Scientist: The target is an aldehyde-activating protein from Hyphomicrobiales: MMTKFTGGCLCGTVTYSCEIDPPLMMNCHCSDCRKAMGSVHATTMFVPEDSVTIKGYPRTYDHGADSGSNMTKMFCENCGSQLFSKNTSRPGGIGIRAGSVDDPSVIKPMMNIFLSSALPTTPLDPNLPQHQKMPG

The starting design is a 92-residue minibinder: GKEDEFFNFDVDDDSPENFIFTLYFGIYYILRKGKPSKKMIKYLEKRIKKAKNKKKKALLKKMLKLVKENKLDKKNIRELFELFYQIIKVDQ

Predicted complex (target, then binder):
Amino acid sequence: MMTKFTGGCLCGTVTYSCEIDPPLMMNCHCSDCRKAMGSVHATTMFVPEDSVTIKGYPRTYDHGADSGSNMTKMFCENCGSQLFSKNTSRPGGIGIRAGSVDDPSVIKPMMNIFLSSALPTTPLDPNLPQHQKMPG
Amino acid sequence: GKEDEFFNFDVDDDSPENFIFTLYFGIYYILRKGKPSKKMIKYLEKRIKKAKNKKKKALLKKMLKLVKENKLDKKNIRELFELFYQIIKVDQ
Repeated sequence: MMTKFTGGCLCGTVTYSCEIDPPLMMNCHCSDCRKAMGSVHATTMFVPEDSVTIKGYPRTYDHGADSGSNMTKMFCENCGSQLFSKNTSRPGGIGIRAGSVDDPSVIKPMMNIFLSSALPTTPLDPNLPQHQKMPG
Repeated sequence: GKEDEFFNFDVDDDSPENFIFTLYFGIYYILRKGKPSKKMIKYLEKRIKKAKNKKKKALLKKMLKLVKENKLDKKNIRELFELFYQIIKVDQ
């Protein structure tokens, strides 16, 4: 069964649609995600890049992650919304920032990762797998 | 197709990120192409050999067996994703 969802930036100039079932969805608590989103964690849906249709032209920011991977953050240059993150060292997948979806009922994270970097005040769903770093 | 190039998974990369994404996107390769990626098979064989956790090793062997059976119905794809989720729930 294919899950279809849409989303976009605050101002609407960058939008996307994705058809996937199931998306890989994780709450990432690493410091890069916290700083990039300005948030206590980043819930991100990881999907094949070719399952996403993007309308508009997000701007990019390239950086090194704590893991040593080369990362690209993609955001709307007009309103600042960060919509996507890619590991360009391992192309083919794309992370969609789950807070940007139009219908939030599709947001069903399946684990917490990088809890070693989580803020001590962050409430956690105790029913989710809790990983100090990545599982594996 | 060239999906192996699109996913560009390094079978020699031992990182936890590569583990998760290789397995997840490898299942999507099967869904789209009707056959497993050779990189996914090679990666599973390597991880089975290296796995020290007996439960994780057994789950990886089940996944490899199902991947090699090369049957494309919805039950087999759903079973692969269920195995994937069981594998990532095993404590590291």

How does it sit on the target?

Colleague: Every structure and outcome here is computed rather than measured. The binder's second helix supplies most of the interface. Its F21 lies against target L24, M26 and F46, its Y24 and Y28 hydrogen-bond to the target backbone around P22, and its F25 covers target V47, P48 and G93. Binder D13 and R32 form salt bridges with target R90 and D50, respectively, while the fifth helix adds nonpolar contacts.

Scientist: Binder F6 grazes target P91 and G92, and binder S15 grazes target R90. Would F6V with S15D leave binding unaffected?

Colleague: Yes, predicted binding is essentially unaffected, so the starting design remains the baseline. The pose shifts, however. V6 meets target F46, I113, F114 and M134, while D15 has no stable partner. Binder P16 and I20 leave target M134, and binder N18 loses its hydrogen bond to target R90. The gains and losses may cancel.

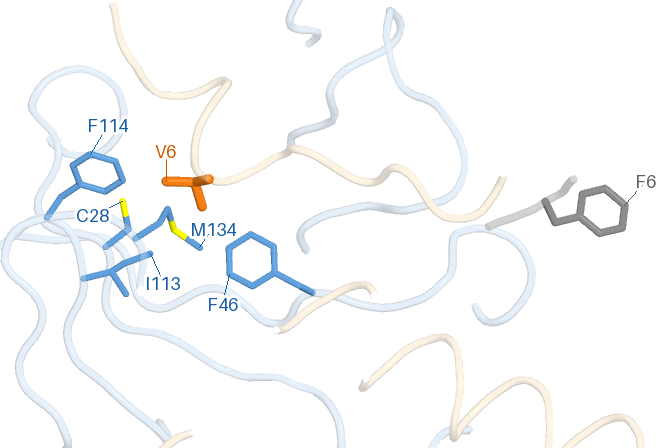
F6V near target F46, I113, F114 and M134, with the old binder laid onto the new pose, the old side chain gray, the new one orange and target residues blue. Dashes in these pictures mark polar contacts in a single prediction; the text counts only contacts that most of the models share.

Scientist: Binder F25 rests on target V47, P48 and G93, while binder V11 and L72 make no lasting contact. Is the V11D, F25Y, L72T variant expected to keep, gain or lose binding?

Colleague: It is likely to keep it, and the baseline stands. Y25 retains the packing and adds a hydrogen bond to the backbone of target V47, while D11 and T72 stay off the target. This patch seems to accept either aromatic ring.

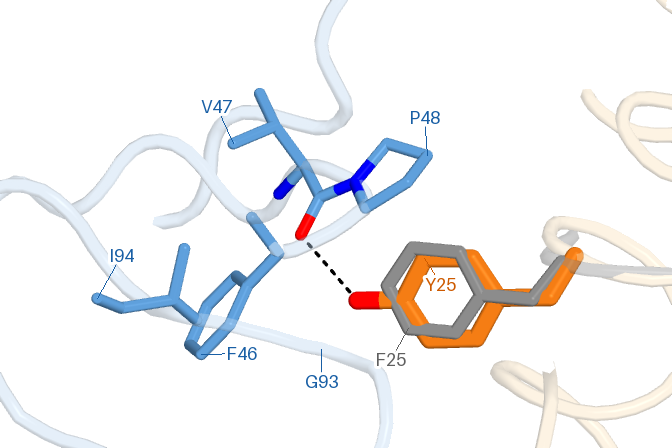
F25Y beside target V47, P48 and G93.

Scientist: Binder F25 covers that patch, and binder R32 pairs with target D50. Does F25S with R32Y give the target a stronger partner?

Colleague: No, a far weaker one is predicted, with no reliable placement on the target. Serine gives up a broad nonpolar surface and tyrosine gives up a positive charge, so either mutation could be responsible.

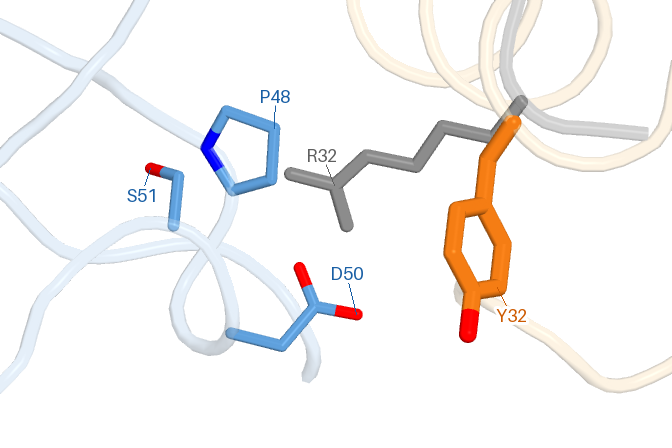
R32Y near target P48, D50 and S51, with the variant laid onto the earlier pose.

Scientist: Neither Q86 nor D91 of the binder touches the target consistently. Does Q86E with D91S compromise binding?

Colleague: No, it's a predicted improvement and becomes the baseline. S91 settles against target G136, while E86 remains free. G136 ends the target chain, so removing a negative charge near its terminal carboxylate might help, though the two mutations aren't separated.

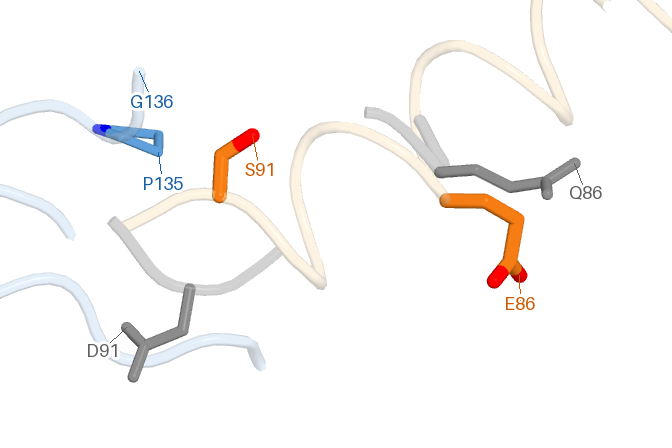
D91S and Q86E, with target P135 and G136.

Scientist: Binder P16 leans on target M134, and binder N18 on target R90. Does P16V with N18Y push affinity up or down?

Colleague: Sharply down in the prediction, and no dependable pose emerges. Proline may help define the start of the second helix, or tyrosine may be too bulky beside target R90.

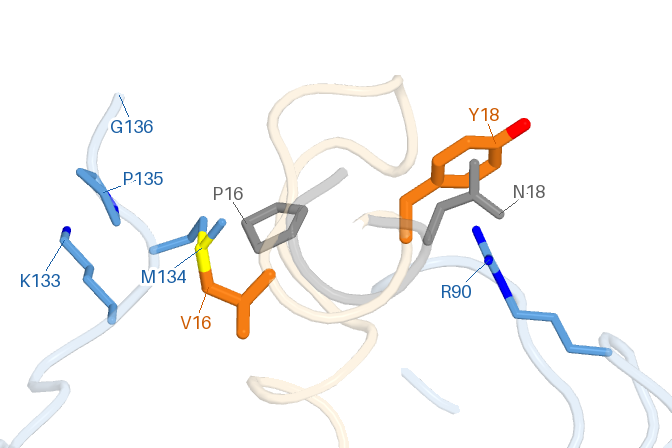
P16V and N18Y, with target R90, M134 and P135.

Scientist: In this baseline, binder F7 contacts target P48, and binder Y85 contacts target M110. Is binding impaired by F7G with Y85P?

Colleague: No, modelled binding is preserved, and the baseline stays. G7 lets go of the target and P85 only brushes M110, while binder I88 picks up target P129. Neither ring appears essential here, although tolerating proline in a helix is surprising.

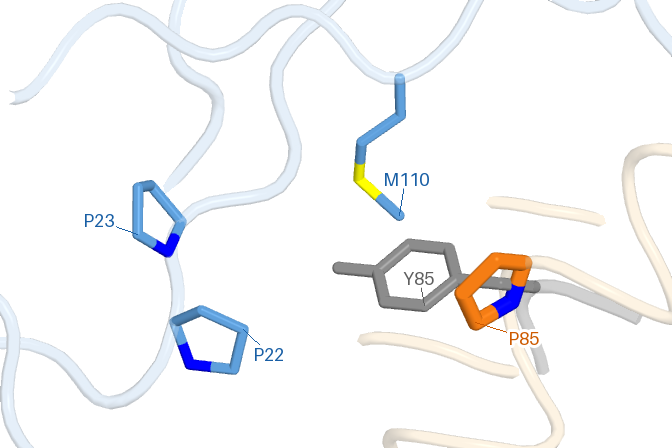
Y85P with target P22, P23 and M110.

Scientist: Binder I20 touches target L24 and P135, and binder Y28 lies against the target's own I20 and P48. Is it true that I20V with Y28Q would leave binding unaffected?

Colleague: No, binding is predicted to rise, and this becomes the baseline. V20 contacts target M134 and P135. Q28 keeps the tyrosine's packing partners and hydrogen-bonds to the backbone of target D21 and P22, as Y28 does in the starting design. A flexible amide may suit that backbone edge better, but its contribution isn't isolated. Binder F6 also gains target P48, and binder K89 gains target P129.

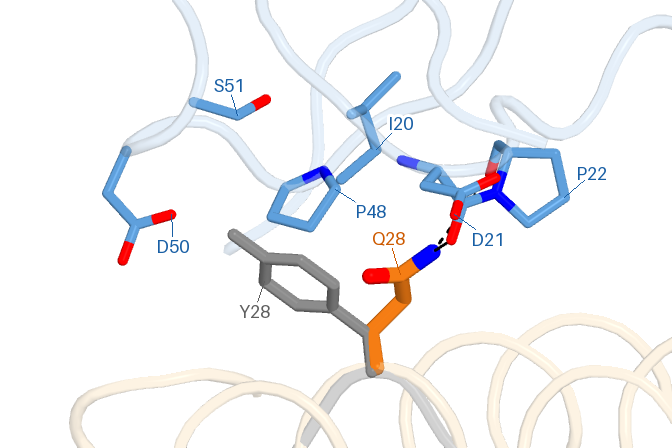
Y28Q beside target I20, D21, P22 and P48.

Scientist: Binder Y24 hydrogen-bonds to the backbone of target P22 and lies over P23 and L24. Binder Q28 holds the same edge, and binder R32 meets target P48 and D50. Should the Y24I, Q28I, R32T variant keep, gain or lose binding?

Colleague: It is expected to lose a great deal, and its position on the target becomes uncertain. Isoleucine side chains cannot hydrogen-bond and threonine cannot form a salt bridge, so several polar anchors probably disappear together.

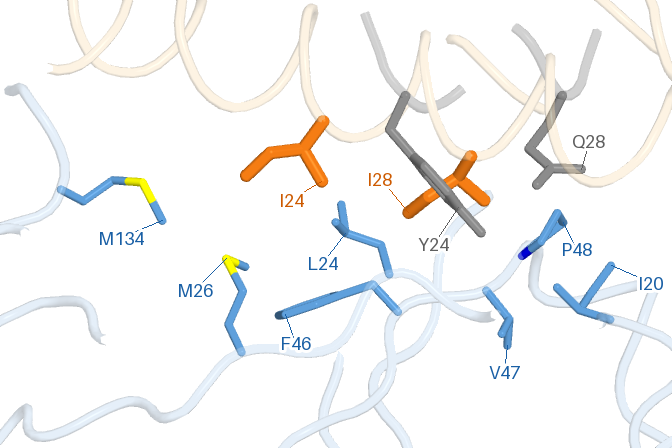
Y24I and Q28I, with target I20, L24, F46 and P48.

Scientist: Binder D4 and P36 have no regular target partners. Does D4A with P36A make a stronger binder than the baseline?

Colleague: No, an equivalent one by prediction, so neither mutation is carried forward. Both alanines also stay clear of the target, which probably explains the lack of effect.

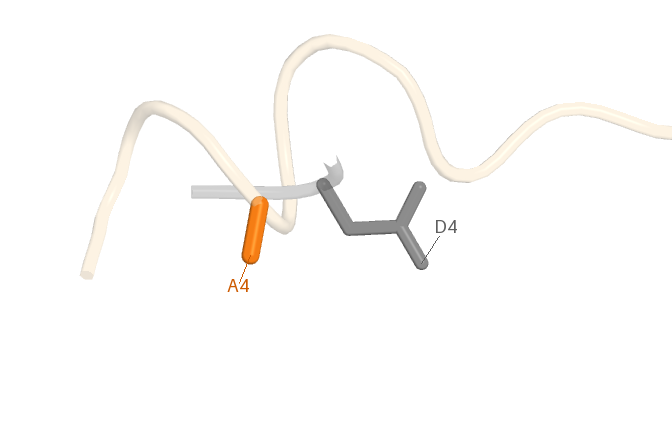
D4A, with no target residue close enough to be drawn.

Scientist: Binder N8 skims target P91, binder D13 pairs with target R90, and binder Y85 now rests on target M110 and P129. Do N8L, D13Y and Y85N together compromise binding?

Colleague: Yes, they compromise predicted binding. L8 has no stable contact, Y13 lies against target R90 without a salt bridge, and N85 scarcely reaches target M110. Binder F9 gains target R90, but binder K89 loses target P129. Since the Y85P variant tolerates losing that ring, the missing charge pair is a plausible cause, though an unproven one.

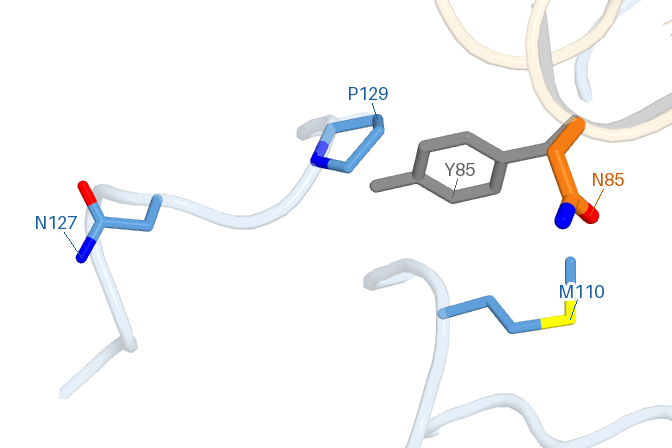
Y85N with target M110, N127 and P129.

Scientist: Binder E17 touches target M134, binder F81 touches target D21 and P22, and binder Q92 brushes target M134 through G136. Which way do E17F, F81V and Q92M move affinity?

Colleague: Down, according to the prediction. F17 finds no lasting partner, V81 retains only target P22, and M92 moves to target P129 and H131. The new contacts at the binder's tail apparently fail to offset the lost packing.

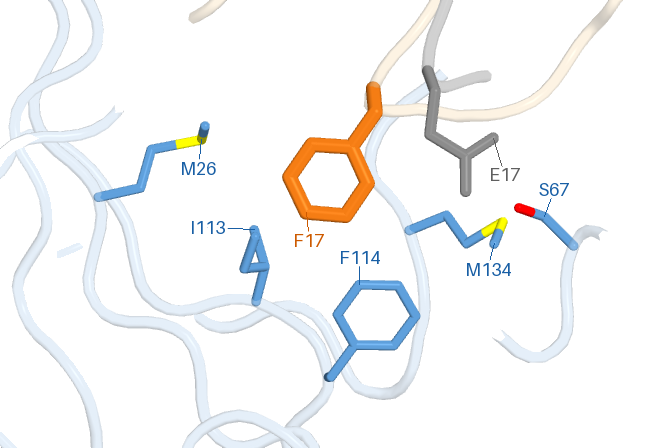
E17F with target M26, I113, F114 and M134.

Scientist: Binder Y24 holds target P22 through L24, and binder F25 covers target V47, P48 and G93. Is binding impaired by Y24V with F25Y?

Colleague: Yes, it is predicted to be severely impaired, with no convincing bound arrangement. F25Y is tolerated in an earlier variant, so suspicion falls on Y24V. Valine lacks the ring and the hydroxyl, and it also favors helices less.

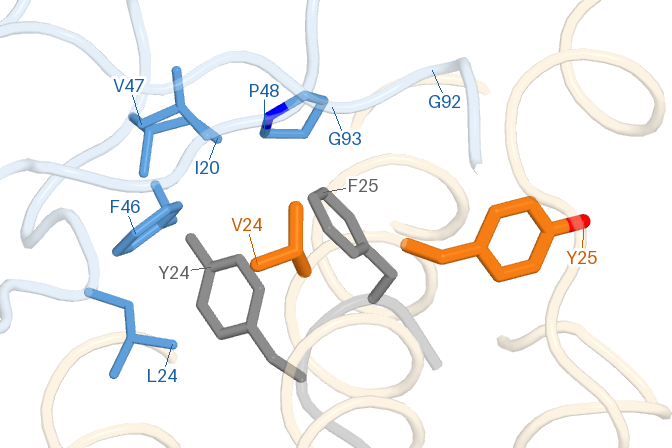
Y24V and F25Y, with target L24, V47, P48 and G93.

Scientist: Binder F6 sits against target P48, and binder I88 against target M111 and P135. Would F6H with I88K leave binding unaffected?

Colleague: No, computed binding drops steeply, and the pose is too uncertain to read contacts from. Placing a charged lysine against methionine and proline could be costly, though the more polar histidine may contribute too.

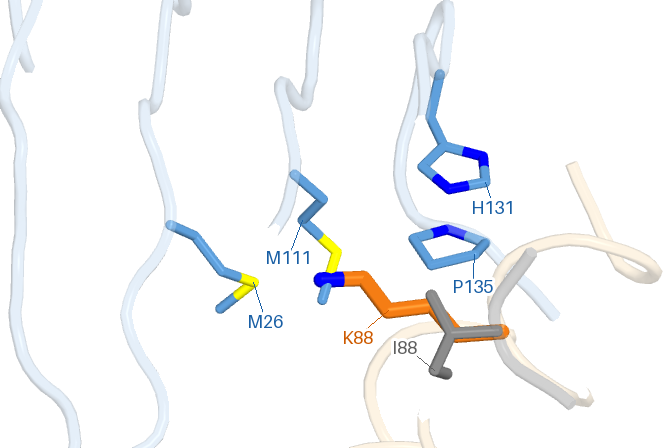
I88K near target M111, H131 and P135, with the variant laid onto the earlier pose.

Scientist: Binder F7 now touches target G92, binder Y24 holds target P22 through L24, and binder R32 meets target P48 and D50. Is the F7Y, Y24M, R32M variant expected to keep, gain or lose binding?

Colleague: It is likely to lose heavily, and no trustworthy pose is found. Methionine offers nonpolar bulk but neither tyrosine's hydroxyl nor arginine's charge. That fits a need for specific polar contacts, without showing which mutation matters most.

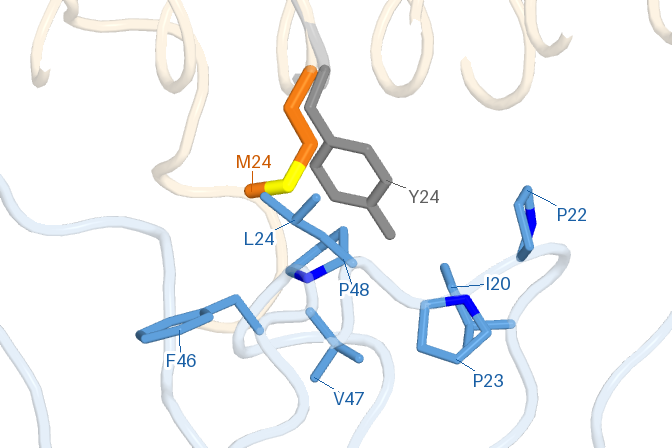
Y24M near target P22, P23 and L24, with the variant laid onto the earlier pose.

Scientist: Binder F21 nestles against target L24, M26 and F46. Binder Q28 touches target I20 and P48 and bonds to the backbone of D21 and P22. Does F21W with Q28K give the target a stronger partner?

Colleague: No, a much weaker one is predicted. W21 keeps only target F46, while K28 retains the backbone bonds and target I20 but loses P48. Binder F25 loses target G93, and binder R32 loses its salt bridge, although binder V20 gains target L24. Tryptophan may fit poorly, and lysine may disturb the like-charged R32 one helical turn away.

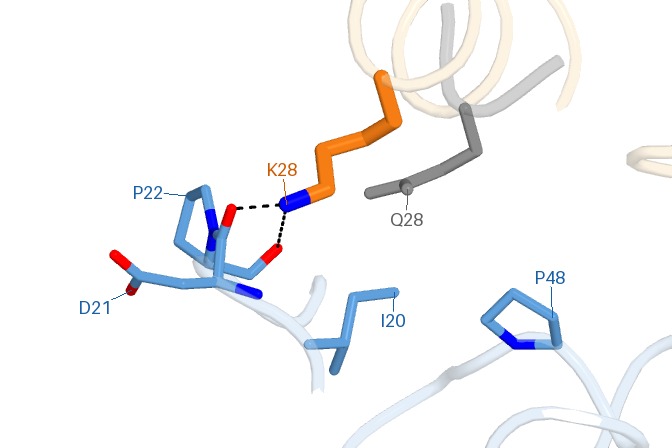
Q28K beside target I20, D21, P22 and P48.

Scientist: Binder E5 has no settled contact, binder V20 touches target M134 and P135, and binder F84 touches target L24. Do E5N, V20I and F84L compromise binding?

Colleague: No, they improve predicted binding and are carried forward. N5 lightly touches target P91 and G92, the restored I20 meets target L24 and P135, and L84 comes away from the target. Binder F21 gains target M134 as binder P16 loses it, and binder I88 trades target P135 for P129. The nonpolar side chains may fit together better, but the contacts don't single out a cause.

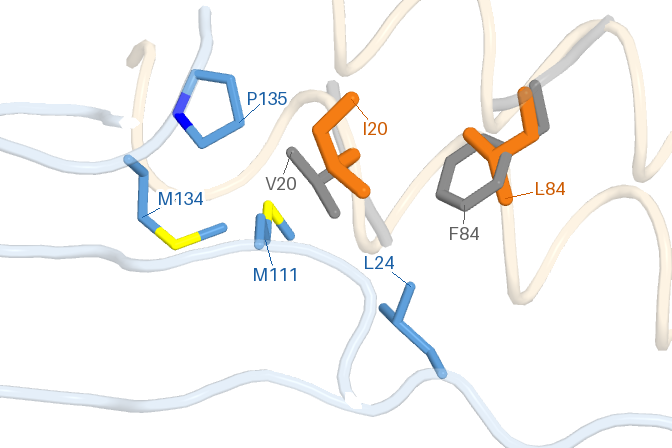
V20I and F84L, with target L24, M111, M134 and P135.

Scientist: Which design comes out best overall?

Colleague: That last variant, which is predicted to bind far better than the start. It carries E5N, Y28Q, F84L, Q86E and D91S, with position 20 back to isoleucine.

Its sequence is: GKEDNFFNFDVDDDSPENFIFTLYFGIQYILRKGKPSKKMIKYLEKRIKKAKNKKKKALLKKMLKLVKENKLDKKNIRELFELLYEIIKVSQ

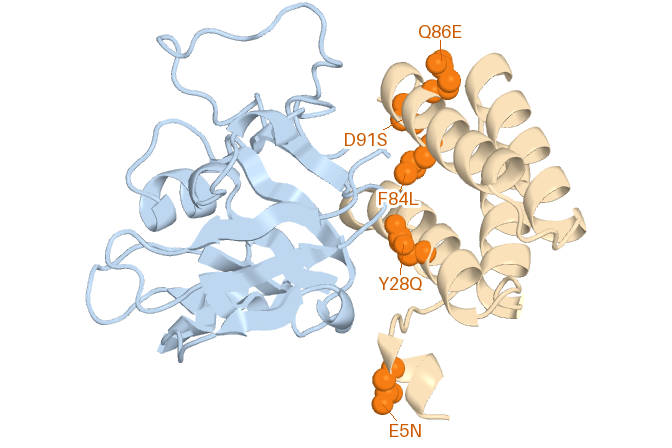
The final complex, with the target pale blue, the binder pale orange and side chains that differ from the start as orange spheres.

Scientist: What does this target want from a binder?

Colleague: The predictions favor a helix with an aromatic center: binder F21 against target L24, M26 and F46, binder Y24 bonding to the target backbone at P22, and phenylalanine or tyrosine at binder position 25 over target V47 and P48. Glutamine at binder position 28 suits the neighboring backbone edge. Around that center, they favor aliphatic side chains at binder positions 20 and 88, a small neutral residue at 91, retention of E17 and F81, and salt bridges from binder D13 and R32 to target R90 and D50.

They disfavor variants that replace binder Y24 with a nonaromatic residue, shrink F25 to serine, pair F21W with Q28K, put lysine at 88, combine P16V with N18Y, or remove either salt bridge. Because the mutations come in groups, each preference for a single residue remains an inference.